# Side-chain changes in an antibody Fv against a DUF1987 domain-containing protein

The target is a DUF1987 domain-containing protein from Crocinitomicaceae.

Target sequence (residues cited without a prefix): MENLVIKGSDKTPHFNMQPNGNISFGGVSMPEDAADFYFRIIDWISDYYRNPSTKTDITVSFKYLNSSSSSMIFKIFHCLNNLHITGKTRVKCYWYYEKSDEMMKNYIERVMTYAEDIDFKVYPTDNILDAQAS

Starting Fv (heavy chain H: and light chain L:, each numbered sequentially): VH: EVQLVESGGGLVQPGGSLRLSCAASGFTVSNYAMHWVRQAPGKGLEWVASIFLGAGSISYADSVKGRFTISADTSKNTAYLQMNSLRAEDTAVYYCARNKQKEPHVPILLYWGQGTLVTVSS VL: DIQMTQSPSSLSASVGDRVTITCRASQSIVHLLAWYQQKPGKAPKLLIYSFGILQSGVPSRFSGSRSGTDFTLTISSLQPEDFATYYCQQAWELPVTFGQGTKVEIK

In silico complex, binder last:
Amino acid sequence: MENLVIKGSDKTPHFNMQPNGNISFGGVSMPEDAADFYFRIIDWISDYYRNPSTKTDITVSFKYLNSSSSSMIFKIFHCLNNLHITGKTRVKCYWYYEKSDEMMKNYIERVMTYAEDIDFKVYPTDNILDAQAS
Amino acid sequence: EVQLVESGGGLVQPGGSLRLSCAASGFTVSNYAMHWVRQAPGKGLEWVASIFLGAGSISYADSVKGRFTISADTSKNTAYLQMNSLRAEDTAVYYCARNKQKEPHVPILLYWGQGTLVTVSS
Amino acid sequence: DIQMTQSPSSLSASVGDRVTITCRASQSIVHLLAWYQQKPGKAPKLLIYSFGILQSGVPSRFSGSRSGTDFTLTISSLQPEDFATYYCQQAWELPVTFGQGTKVEIK
Repeated sequence: MENLVIKGSDKTPHFNMQPNGNISFGGVSMPEDAADFYFRIIDWISDYYRNPSTKTDITVSFKYLNSSSSSMIFKIFHCLNNLHITGKTRVKCYWYYEKSDEMMKNYIERVMTYAEDIDFKVYPTDNILDAQAS
Repeated sequence: EVQLVESGGGLVQPGGSLRLSCAASGFTVSNYAMHWVRQAPGKGLEWVASIFLGAGSISYADSVKGRFTISADTSKNTAYLQMNSLRAEDTAVYYCARNKQKEPHVPILLYWGQGTLVTVSS
Repeated sequence: DIQMTQSPSSLSASVGDRVTITCRASQSIVHLLAWYQQKPGKAPKLLIYSFGILQSGVPSRFSGSRSGTDFTLTISSLQPEDFATYYCQQAWELPVTFGQGTKVEIK
């Protein structure tokens, strides 16, 4: 299977989905049709199930998520949690957020509650761009 | 130890009303999506409504919109289905079910009650 | 809405037989499909979720597979307690939809 690379914009997030298990995404998410935008990502994960890498490392760096995008991210982590449960791969998630963003902090806590089998490492940072540069 | 117990079914005339209850134990209803699924005699399963109090979300099947209202009372740990303007095609066993996981956006129904029969007949 | 079409609508088989039931989605649901078993007078019981993951306590003779929008439930060696009706259910979007069911009768 091939890489899925989506370039971000001021209204849509970036994605880099690699079959070797290196996955990253973030930025601003308020697409006009969130289900249509995120379908490709979940479809890629469905194909990844067939022959995943033994390790799956996910780096997340959202600045903003609208309500419909938040629902789609929950579905992504639902799928990733089930992937971990299969035992074919070990899923670990590194999530960066701006430390002043209480809404994102609360959202991350909900994701962690829902995807309870994934190993999360959560990093409050002074600037999300600095976290991406490191 | 998770248990769901439906009650409130019975015989009612067309145009009548019933309120179904789903008493839950072994978990807190506000932490999981709760569903109503019905099965007409000799027929398959039909989803009716869902509620997730944690996000304040409610959804209905088109066949019941405007007639049925799903709700929940956290103090009684109970979900409800208020059924108004009942029709003969609403005749079914009504099941209460809970999502497998706290995640509400992928409905997988792990725990089910025993069902309560609603018969709409003149 | 997503329609789930099961086949066959019924089948008869002997103890020890391999049984397959298929379910086709009218559009892509990725891998988000569940299988339920329902015995007469009882509530449905979850067997399989995410097309191929067995629910805890479900015997290993049950398995699920996927090819595109076609999903298959397999019972590798049918047992007397497997007499039931089986339903598939998509979990991709609302409204939640079920297949019409497959009745398995044991000779």

All structures and binding effects described here come from prediction rather than measurement.

## L:L32Y

The predicted effect of L:L32Y on binding is unfavorable. In the starting design, which serves as the first reference, this CDR-L1 leucine only grazes target C79. The tyrosine candidate cannot be placed reliably on the target, so its contacts are unknown; a larger ring bearing a hydroxyl may fit the site poorly. Leucine is retained.

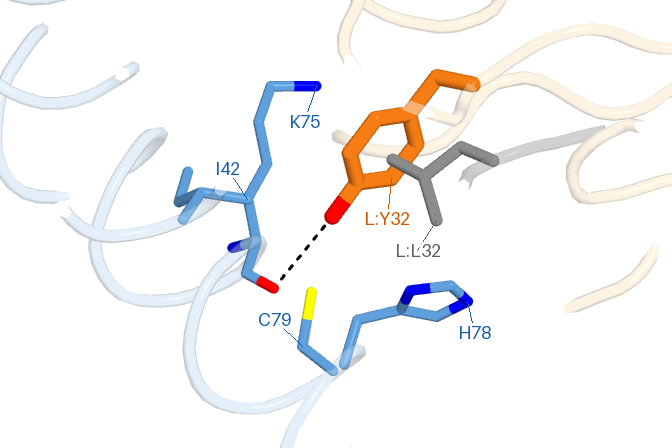
The L:L32Y site, with the old side chain in gray, the new one in orange, and target I42, K75, H78 and C79 in blue. Throughout, dashed lines are the polar contacts of just the one model drawn; the discussion ignores those that don't recur across predictions.

## L:V30K

L:V30K, applied to this binder, is predicted to yield a much looser complex. The CDR-L1 valine rests against F39, I42 and D43 on a target helix, whereas the lysine candidate has no dependable binding geometry. Although lysine could in principle pair with D43, a long, charged chain is probably a poor substitute for a compact one beside F39 and I42. The reference is unchanged.

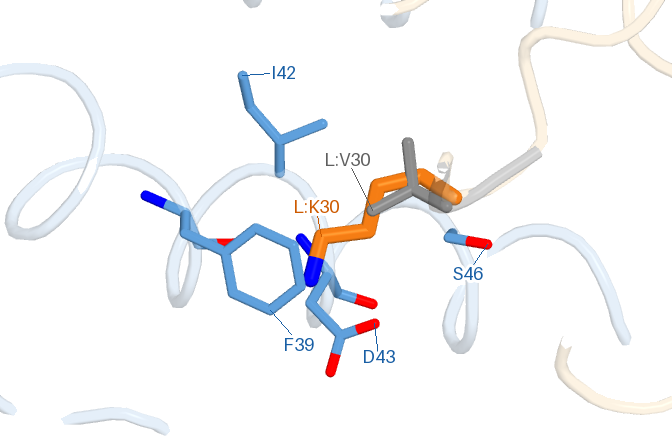
L:V30K laid onto the earlier design's pose, with target F39, I42, D43 and S46.

## H:E103Q

Predicted affinity for the H:E103Q candidate goes down. The glutamate, in CDR-H3, lies against target F74, H78 and Y114, and with glutamine the placement of the Fv becomes uncertain. Because the two side chains are nearly the same shape, the result suggests that the negative charge matters, although no salt bridge is seen to account for it. Glutamate stays.

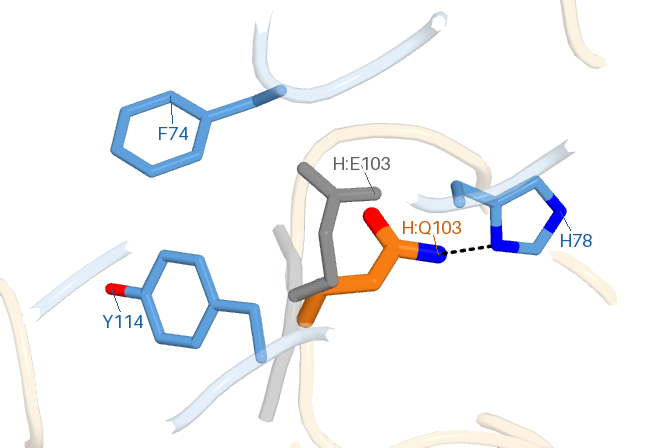
H:E103Q beside target F74, H78 and Y114.

## L:I53F

With L:I53F included, the binder is expected to outbind the reference. Isoleucine at this CDR-L2 position makes only marginal contact with target N82, while phenylalanine settles against Y49 and T86. The longer, flatter side chain appears to reach helical surface that isoleucine leaves uncovered, with Y49 offering an aromatic partner. This candidate becomes the reference.

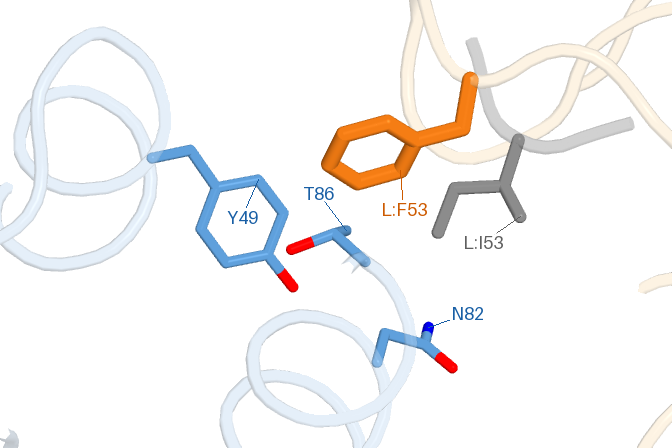
L:I53F with target Y49, N82 and T86.

## L:L32K

Versus the reference, the L:L32K candidate is predicted to be much the weaker binder. Leucine's slight contact with target C79 gives way to a complex with no well-defined arrangement. Burying a charge may be costly here, and since tyrosine also fares poorly, the position seems to prefer a modest aliphatic side chain, perhaps to support the loop. The change is dropped.

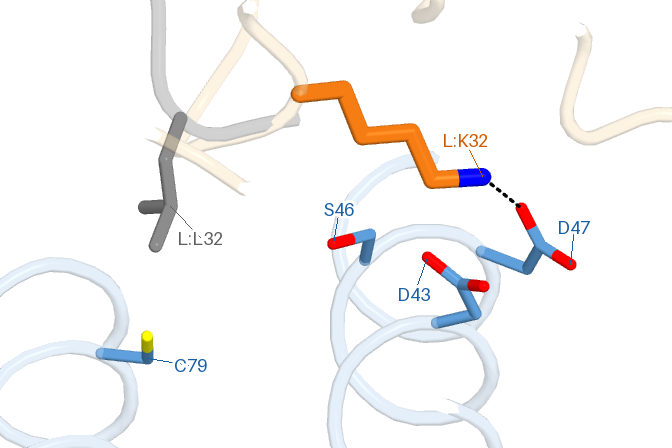
L:L32K with target D43, S46, D47 and C79.

## L:S50R

For the L:S50R candidate, the computed verdict is a severely impaired binder. This CDR-L2 serine hydrogen-bonds to target N82 in the starting design but only brushes it in the present reference. No trustworthy placement emerges with arginine. The loss of so light a contact hardly explains the effect, and a plausible inference is that the site lacks room for a long cation. Serine is kept.

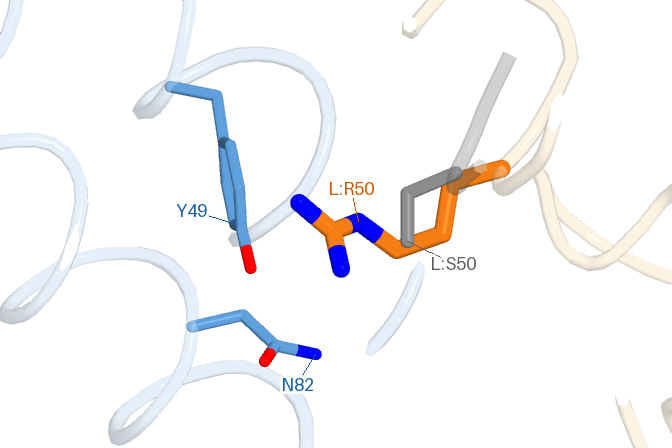
L:S50R near target Y49 and N82.

## L:F53V

The modelled effect of L:F53V is strongly unfavorable. It removes the ring that lies against target Y49 and T86, and leaves the binding mode unresolved. Valine, like the original isoleucine, is β-branched and probably too short to span these residues, so both comparisons point to the value of an aromatic ring's reach. L:F53 is carried forward.

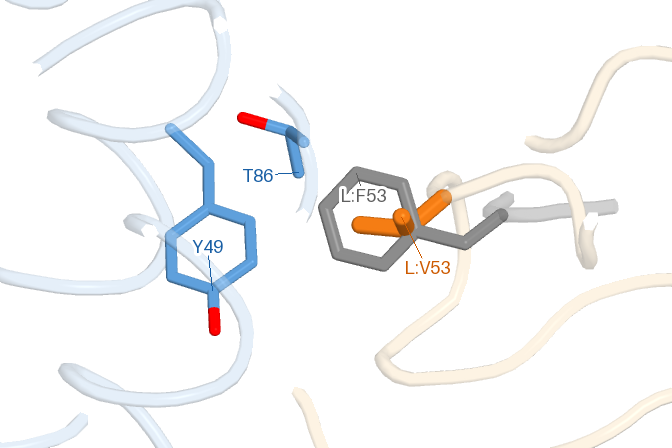
L:F53V with target Y49 and T86.

## L:W92Q

Applying L:W92Q yields a far looser binder in the prediction. In the reference, this CDR-L3 tryptophan contacts target A35, I42 and K75 and forms a backbone hydrogen bond with K75. The glutamine candidate finds no settled position. Glutamine could still make a backbone bond, so the likelier loss is the broad indole surface, which suits nonpolar side chains and the aliphatic stem of a lysine. Tryptophan remains.

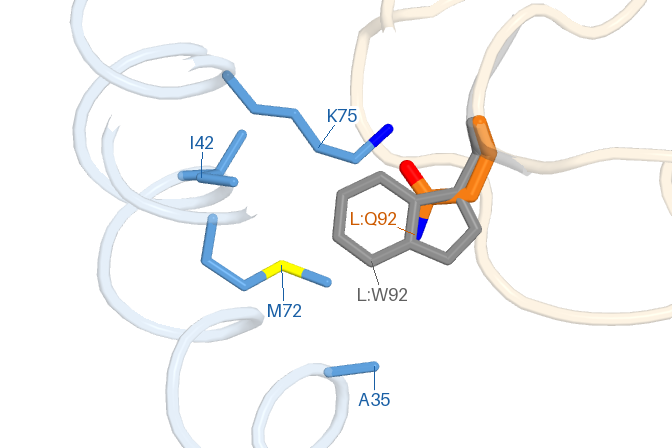
L:W92Q superposed on the earlier design's pose, with target A35, I42, M72 and K75.

## L:S28I

Predicted affinity for the L:S28I candidate stays about the same. Serine and isoleucine at this CDR-L1 position both lean on target F39. Elsewhere, L:W92 gains contact with F39, and H:Q101 trades its hydrogen bond to H78 for one to N81. The added hydrophobic bulk apparently rearranges contacts without net benefit, and the reference keeps serine.

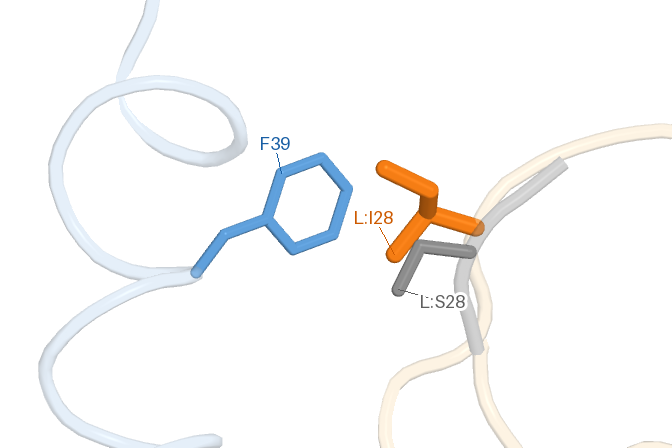
L:S28I beside target F39.

## H:V106H

As long as H:V106H is present, the binder is expected to fall far short of the reference. The CDR-H3 valine nestles against target K75 and H78, while the histidine candidate cannot be positioned with confidence. A larger, more polar imidazole may be unable to occupy the space that suits a small hydrophobic group. The change is not adopted.

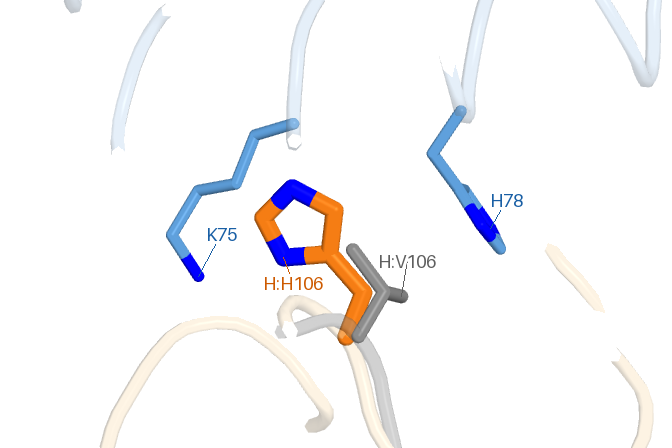
H:V106H laid onto the earlier design's pose, with target K75 and H78.

## L:I29K

Compared with the reference, the L:I29K candidate is predicted to be the stronger binder by a wide margin. The CDR-L1 isoleucine has no persistent contact with the target, and lysine merely skims F39, so direct contact explains little.

The larger differences lie in its neighbors. L:S28 loses F39, and L:V30 loses F39 and I42, while L:H31 gains packing against F39 and D43 and a hydrogen bond to D43. Isoleucine at this position commonly anchors the loop inward, so its replacement may let CDR-L1 present a different face to the helix. This candidate, carrying L:I29K + L:I53F, becomes the reference.

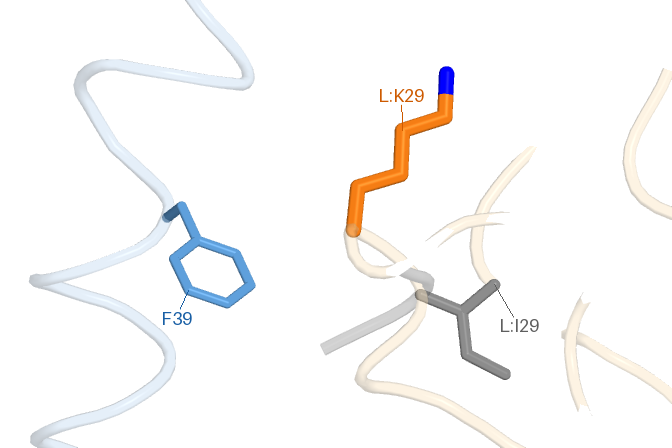
L:I29K near target F39, with the old binder laid onto the new pose.

## H:I108S

The computed verdict on H:I108S is an impaired binder. The CDR-H3 isoleucine lightly touches target H78, and serine makes no lasting contact. L:S50 gains a hydrogen bond to N82, but the bond from H:Q101 to H78, the backbone bond between H:H105 and K75, and the packing of L:H31 against D43 all disappear. These scattered losses suggest that isoleucine helps hold CDR-H3 in its binding shape. The reference stands.

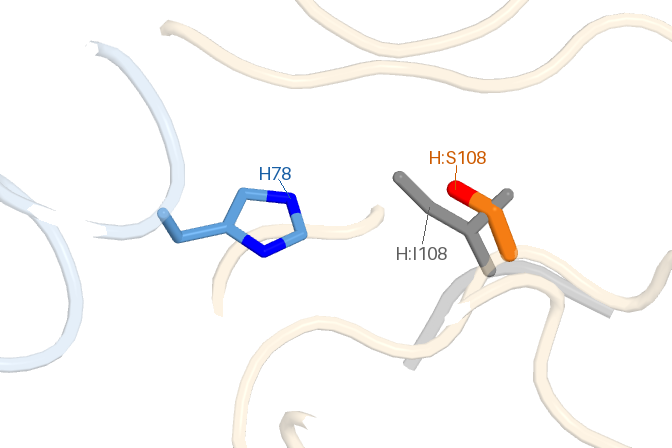
H:I108S with target H78.

## L:K29R

L:K29R has essentially no predicted effect on binding. Lysine makes glancing contact with target F39, and arginine does so with both A35 and F39. Their equivalence fits the idea that a long, positively charged residue acts here through loop conformation more than through a specific pairing. Lysine is retained.

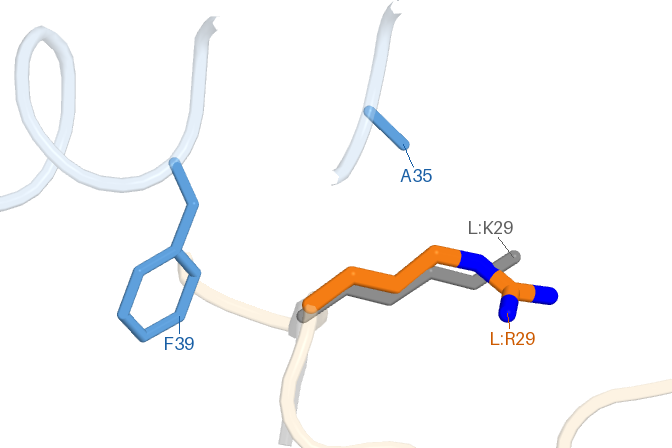
L:K29R with target A35 and F39.

## L:H31L

L:H31L, introduced into the reference, yields a binder predicted to be tighter. The CDR-L1 histidine contacts target F39, I42 and D43 and hydrogen-bonds to D43. Leucine keeps F39 and I42 but gives up D43, and L:K29 now rests against A35. A nonpolar match to F39 and I42 seems to be worth more than the hydrogen bond, whose benefit may be offset by the cost of stripping water from its partners. The change is carried forward.

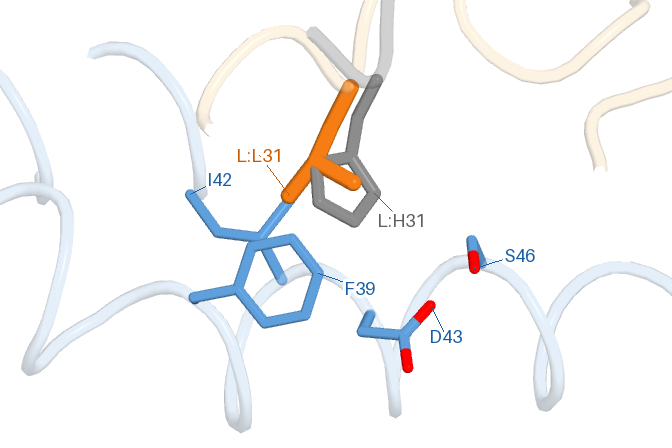
L:H31L with target F39, I42, D43 and S46.

## L:I29K + L:H31L + L:I53F

The best design overall combines these light-chain changes. It is predicted to bind far better than the starting Fv, and its interface is modelled with confidence.

Final sequence: VH: EVQLVESGGGLVQPGGSLRLSCAASGFTVSNYAMHWVRQAPGKGLEWVASIFLGAGSISYADSVKGRFTISADTSKNTAYLQMNSLRAEDTAVYYCARNKQKEPHVPILLYWGQGTLVTVSS VL: DIQMTQSPSSLSASVGDRVTITCRASQSKVLLLAWYQQKPGKAPKLLIYSFGFLQSGVPSRFSGSRSGTDFTLTISSLQPEDFATYYCQQAWELPVTFGQGTKVEIK

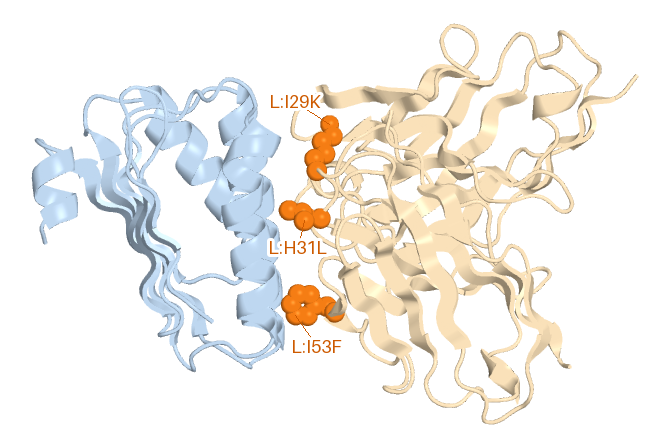
The whole final complex, with the target in pale blue, the binder in pale orange, and the side chains of L:I29K + L:H31L + L:I53F as orange spheres.

## What the target asks of a binder

The predictions favor nonpolar and aromatic coverage of a largely helical site. In the light chain, this means leucine at L:31 against F39 and I42, phenylalanine at L:53 against Y49 and T86, and tryptophan at L:92 against I42, M72 and K75. L:F51, though never varied, also covers I42, I45, S46, Y49 and C79 in the final model. At L:29, lysine is favored over isoleucine, and arginine does about as well.

In the heavy chain, the predictions favor glutamate at H:103 beside H78 and Y114, a compact valine at H:106 against K75 and H78, and isoleucine at H:108, probably as loop support. H:F52 and H:P104 also meet Y114, and H:H105 meets F74. Salt bridges from H:K102 to E116 and from framework L:R66 to D43 accompany this packing, although their contributions are untested.

The predictions disfavor replacing the aromatic rings at L:53 and L:92 with smaller groups, neutralizing H:E103, or shrinking H:I108 to serine. They also weigh against larger polar or charged side chains at L:30, L:32, L:50 and H:106, even where the existing residue scarcely reaches the target.